# Fitting a minibinder to a bacterial flavin reductase-like protein

A tryptophan in one of the target's loops marked the spot where the tail of an 80-residue minibinder came to rest. The target was a bacterial flavin reductase-like domain-containing protein, and the site stretched from that loop across a hydrophobic patch to the end of its chain.

Target sequence: MLVTAKKGDKVNTMTASWGGVGIMWGKSVAYVVIRPQRYTKEFMDASDTFSLTFYPAEYRKQLSYLGSVSGRDEDKIANCSLTLAEHEGIPYFEEAKLVLFCKKLYVQELDKNAFLDSSIVDKWYQNNDLHTLYIAEITESYN

Starting binder: NRRERFLKAALDYVRKHRSEFKVSDNVTVVFLKNNKGDDIAAIILAADKGDGIIYDLFFVVEDKDGKLTAEELLFDVGSH

This is the structural model for those sequences.
Amino acid sequence: MLVTAKKGDKVNTMTASWGGVGIMWGKSVAYVVIRPQRYTKEFMDASDTFSLTFYPAEYRKQLSYLGSVSGRDEDKIANCSLTLAEHEGIPYFEEAKLVLFCKKLYVQELDKNAFLDSSIVDKWYQNNDLHTLYIAEITESYN
Amino acid sequence: NRRERFLKAALDYVRKHRSEFKVSDNVTVVFLKNNKGDDIAAIILAADKGDGIIYDLFFVVEDKDGKLTAEELLFDVGSH
Repeated sequence: MLVTAKKGDKVNTMTASWGGVGIMWGKSVAYVVIRPQRYTKEFMDASDTFSLTFYPAEYRKQLSYLGSVSGRDEDKIANCSLTLAEHEGIPYFEEAKLVLFCKKLYVQELDKNAFLDSSIVDKWYQNNDLHTLYIAEITESYN
Repeated sequence: NRRERFLKAALDYVRKHRSEFKVSDNVTVVFLKNNKGDDIAAIILAADKGDGIIYDLFFVVEDKDGKLTAEELLFDVGSH
């Protein structure tokens, strides 16, 4: 899936592989995790809203590219043949088969000391680059 | 009920096209409305490929005639 957010007049996206959907606090929610070094984190933290966009298998190469390069270093949106659109200030891509429009409810950097299975920290967080968890209400969807 | 109908549509797709995907008794079904007012269900399923686990999103749409259509979308792609 792609996570897409706005910071001022700038839009950035990245491929997110970890996350899900569920029911929490009486709401339909989505959750995603973002490492501190990702450019997209600056956009996610600057906005109350973001989109999650999902694509059929033919888009695998575009998603792989968007997960491997930083929007700091290149105009990766222009390089991947995706068409930027906006709904009520929330950026998304027209090529998406499913769009989830999200409003942030809860934001927490994962605490190293809160892991009850220390092998998770040993495997995923050797560089002390703990993900930030974003839990958001799914306010609308397009398909 | 509605949950059973939408989940059955996703499972019928999986059984026919993607039988490597495992269905859990605890599968979460999230109901949404699209921009046309249609009912949608989003369902994330896992497949064990022997050397790893993959996850895809399966979504089900009910059209105006009550027909359920399931589609598979990429979920777990790229870096972690």

All structures and binding effects described here were predicted by computer, and none is an experimental finding. Each trial made one swap in the baseline, the best design so far, and only improvements were carried forward.

## Trial 1: L11K

L11K was predicted to stabilize the complex and became part of the baseline. Neither leucine nor lysine kept in contact with the target from this spot in the binder's first helix, so the contacts do not explain the gain.

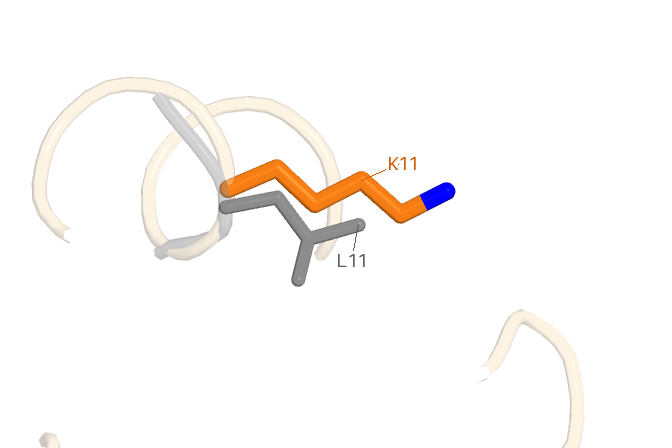
L11K, with the old side chain gray and the new one orange; target residues, blue in close-ups, are too distant to appear. Throughout, dashed lines are the polar contacts of just the one model drawn; the text follows the consensus of the predictions, so the two can differ.

## Trial 2: S79N

S79N, in the binder's tail, left predicted stability about the same. Asparagine preserved the hydrogen bonds to the target's Thr15 and Ser17 and also reached Gly67 and Arg38. The Ser17 bonds used the binder's backbone, which may explain why either side chain served.

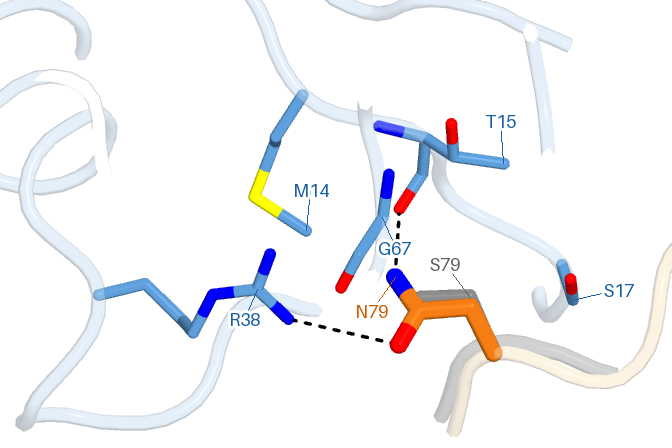
S79N beside target residues Thr15, Ser17, Arg38 and Gly67.

## Trial 3: N34D

For N34D, in the binder's first strand, the predicted effect was strongly negative. Aspartate still hydrogen-bonded to the target's Asn143, and neighboring binder residues gained bonds there, so the contacts offer little explanation. Possibly a negative charge was unwelcome so near the end of the target chain.

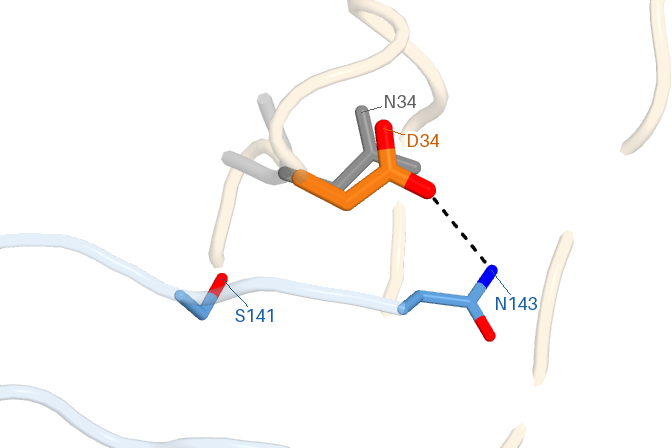
N34D with the target's Ser141 and Asn143.

## Trial 4: N34Q

N34Q was predicted to destabilize the complex severely. Glutamine lost the hydrogen bond to the target's Asn143 and only grazed Ser141, while binder Asn35 lost its backbone pairing with that serine. The same amide on a longer side chain apparently did not fit.

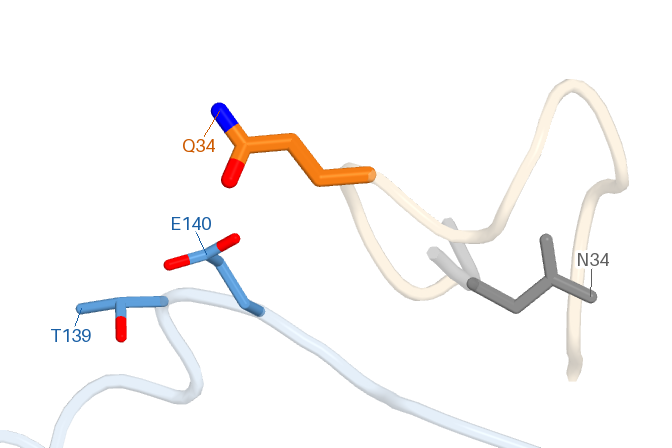
N34Q near the target's Thr139 and Glu140, with the old binder laid onto the new pose.

## Trial 5: F31Y

F31Y had a neutral predicted effect. This first-strand position went from a backbone hydrogen bond with the target's Ser28 to a faint touch. Neither ring was seated against the target, so the added hydroxyl probably had little to act on.

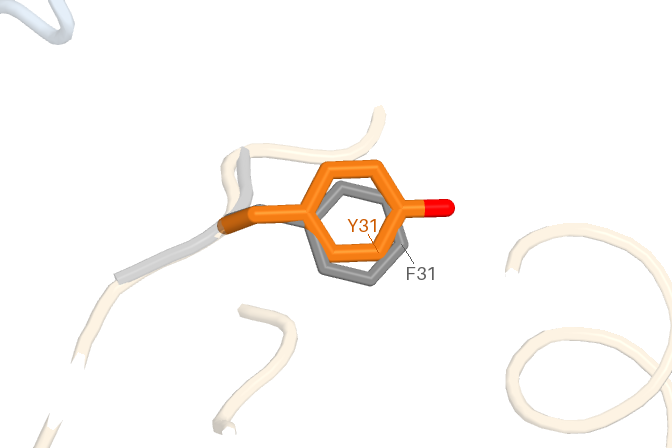
F31Y, with no target residue near enough to draw.

## Trial 6: L57F

The predicted effect of L57F, in the binder's third strand, was positive, and the swap joined L11K in the baseline. Leucine had rested against the target's Phe54 and Leu98, yet phenylalanine made no lasting target contact.

Binder Phe58 now covered that patch, while binder Thr28 met target Val21, and binder Asn35 and Ile40 reached target Asn143. The gain may therefore have come from a shift in how the strands sat.

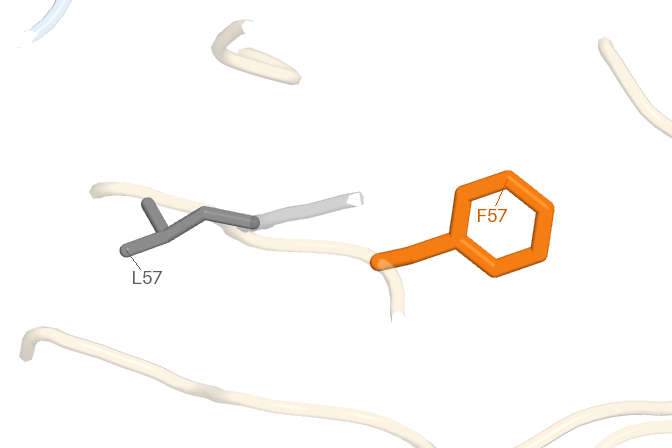
L57F, with the old binder laid onto the new pose and no target residue within drawing range.

## Trial 7: L73Y

L73Y was predicted to destabilize the complex. At the base of the binder's tail, leucine had nestled among the target's Phe54, Tyr55, Pro56, Lys97 and Leu98. Tyrosine lost Pro56 and other tail contacts slipped, suggesting that the ring was too bulky for this pocket.

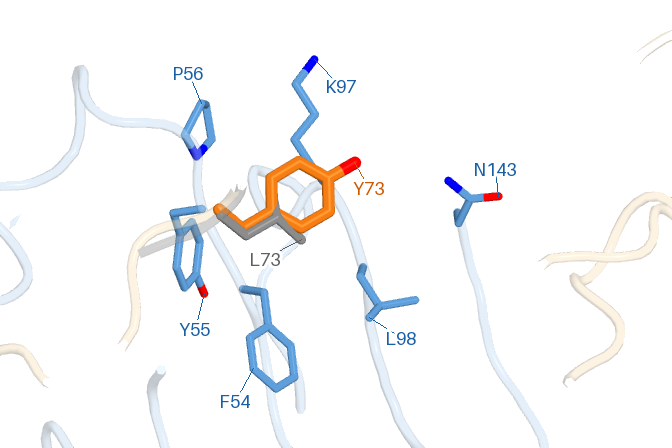
L73Y among target residues Phe54, Tyr55, Pro56, Lys97 and Leu98.

## Trial 8: E72K

E72K, in the binder's fourth strand, had a strongly negative predicted effect. Glutamate had only brushed the target's Pro56, and lysine found no steady partner. However, binder Phe57 displaced Phe58 on the target's Phe54, so reversing the charge may have undone the arrangement that came with L57F.

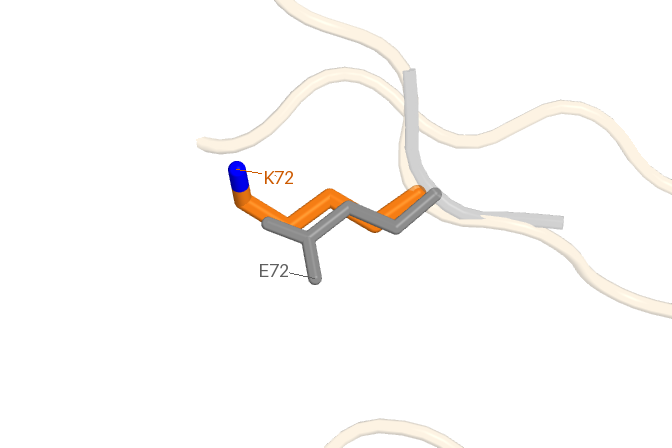
E72K, with no target residue close enough to show.

## Trial 9: F58R

With F58R, the complex was predicted to be destabilized. The third-strand ring had covered the target's Phe54 and Leu98, whereas arginine hydrogen-bonded to the backbone of target Gly19. That polar bond seemingly could not repay the lost hydrophobic contact.

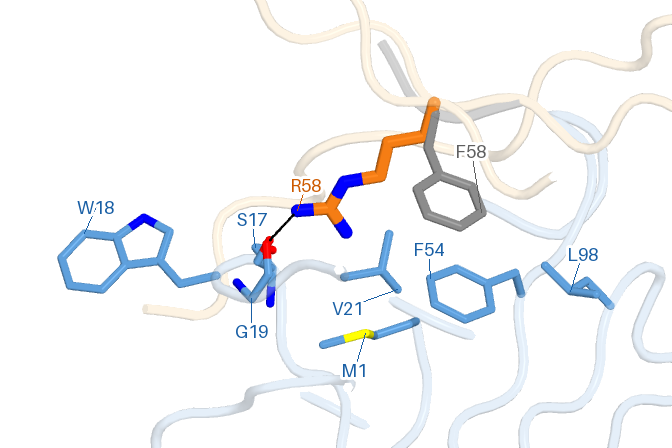
F58R with target residues including Gly19, Phe54 and Leu98.

## Trial 10: E62K

E62K made little difference to predicted stability. Both side chains only skimmed the target's Asn143 from the third strand, which fits a peripheral position that accepts either charge.

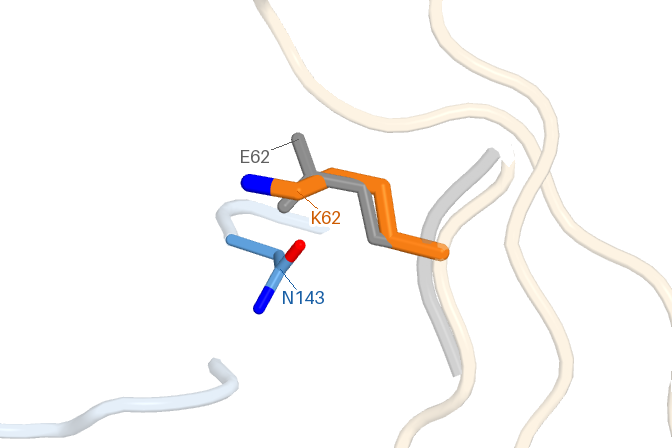
E62K next to the target's Asn143.

## Trial 11: V77I

The predicted effect of V77I was neutral. Isoleucine kept this tail position's contact with target Leu63 and its backbone hydrogen bond to target Ser17. The larger side chain also reached the target's Thr15, with no evident benefit.

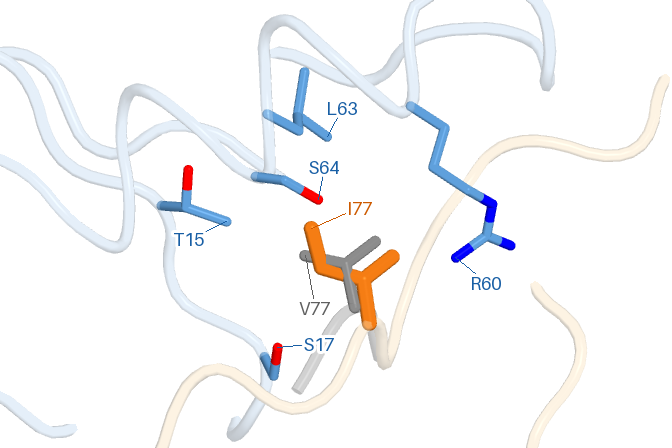
V77I alongside the target's Thr15, Ser17 and Leu63.

## Trial 12: N35I

N35I, in the loop after the binder's first strand, was predicted to destabilize the complex. Isoleucine gained contact with the target's His87, Phe101 and Glu140 but lost the hydrogen bond to the backbone of Asn143. Binder Phe58 also left its hydrophobic patch, and these losses may have outweighed the gains.

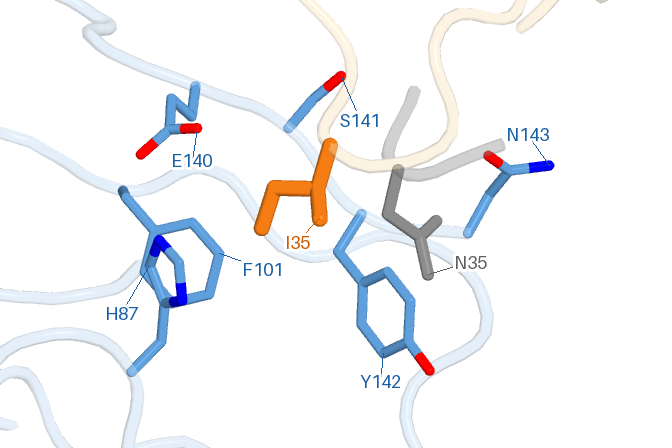
N35I amid target residues His87, Phe101 and Glu140 through Asn143.

## Trial 13: L32I

L32I had a negative predicted effect. Both isomers lay against the target's Ile138 and Ser141, although binder Asn35 lost its bond to target Asn143. Branching closer to the backbone may have nudged the first strand out of position.

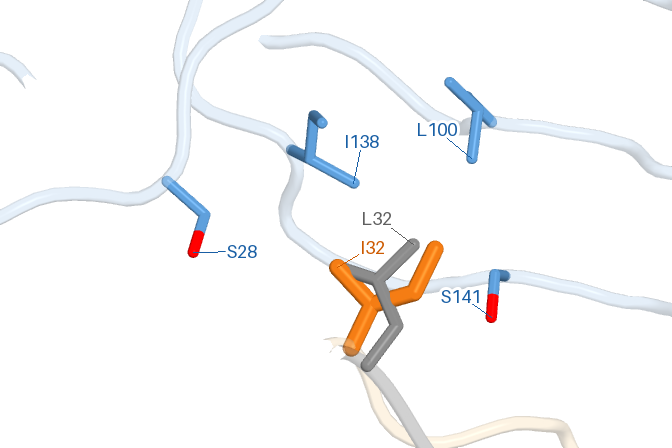
L32I facing the target's Ser28, Leu100, Ile138 and Ser141.

## Trial 14: F58D

F58D was predicted to destabilize the complex. Aspartate gave up the target's Phe54 and Leu98 and found no replacement. Since both charges fared poorly here, losing the hydrophobic ring was the likely common cause.

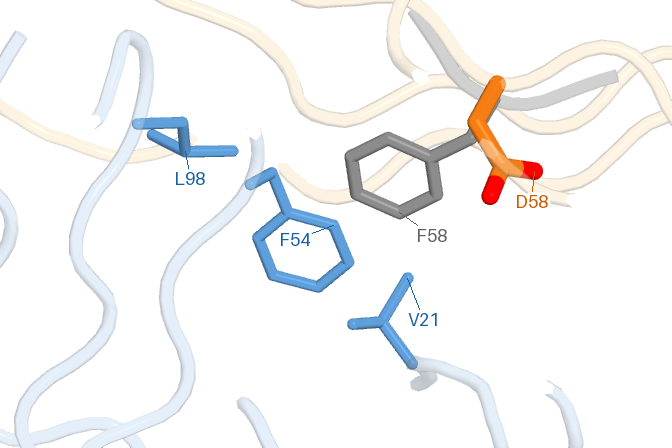
F58D near target residues Val21, Phe54 and Leu98.

## Trial 15: V77N

After V77N, predicted stability was essentially unchanged. Asparagine reduced valine's contacts with the target's Ser17 and Leu63 to light touches. Together with V77I, this suggested that the side chain here contributed little.

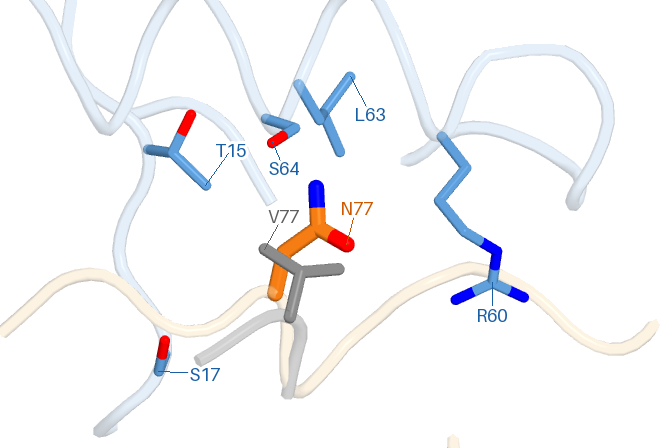
V77N with the target's Thr15, Ser17 and Leu63.

## Trial 16: V60R

V60R, in the third strand, was predicted neither to stabilize nor to destabilize the complex. Valine's contact with target Leu98 gave way to a hydrogen bond with the backbone of target Asn143, perhaps an even trade.

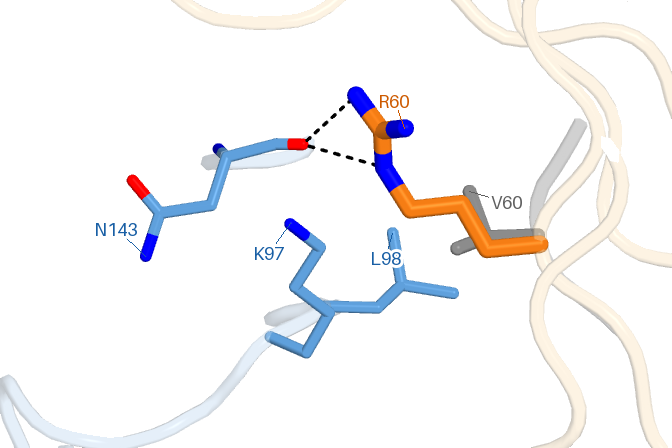
V60R beside target residues Lys97, Leu98 and Asn143.

## Trial 17: E71Q

E71Q, in the fourth strand, had no appreciable predicted effect. Glutamine stayed against the target's Lys97 but could not form glutamate's salt bridge, implying that the charge pair was dispensable.

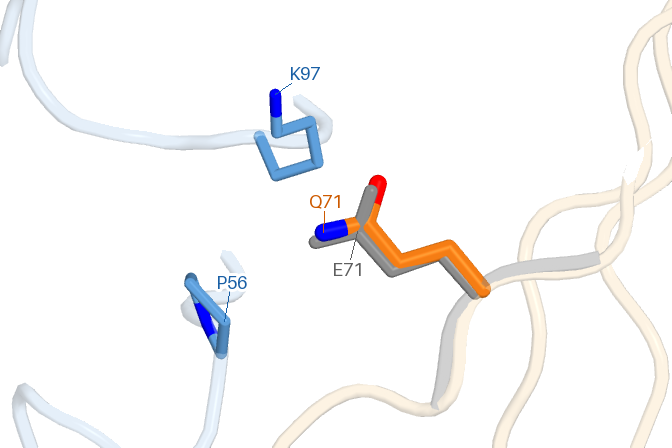
E71Q with the target's Pro56 and Lys97.

## Trial 18: E71I

For E71I, the predicted effect was neutral. Isoleucine also leaned on target Lys97 without a salt bridge. Binder Glu62 paired with that lysine instead, though E71Q suggested that no such compensation was needed.

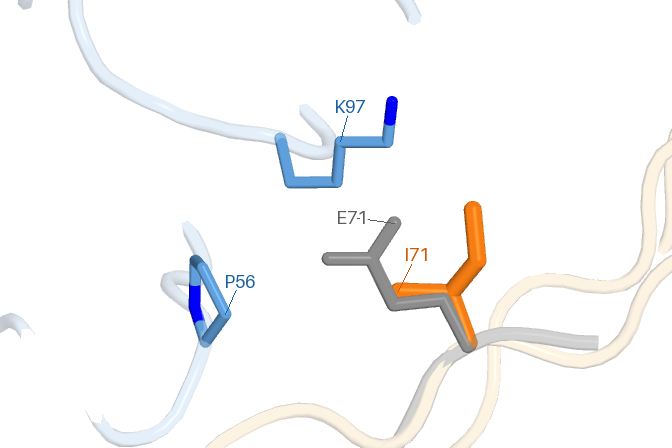
E71I near target residues Pro56 and Lys97.

## The best design and what this target wants

The best design carried L11K and L57F. It was predicted to form a far more stable complex than the starting binder, with a confidently modelled interface.

Final binder: NRRERFLKAAKDYVRKHRSEFKVSDNVTVVFLKNNKGDDIAAIILAADKGDGIIYDFFFVVEDKDGKLTAEELLFDVGSH

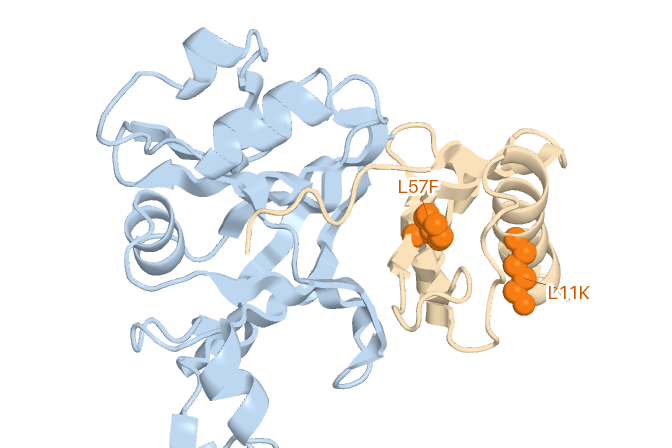
The final complex, with the target pale blue, the binder pale orange and the side chains changed by L11K and L57F as orange spheres.

The predictions favored hydrophobic cover for the target's Phe54 and Leu98, supplied by binder Phe58 and Leu73. Near the end of the target chain, they favored binder Leu32 for its shape and Asn34 and Asn35 as short, neutral hydrogen-bonding groups. The binder's tail held target Ser17 largely through its backbone and ended with His80, never varied, against target Trp18.

Binder positions 31, 60, 62, 71, 77 and 79 tolerated the swaps tried. Lys11, Phe57 and Glu72 were preferred in the binder despite little or no target contact, so such positions cannot be assumed free to change. The changes to avoid, by these predictions, were a charge at binder position 58, a bulky ring at 73, lysine at 72, isoleucine at 32 or 35, and an acidic or longer side chain at 34.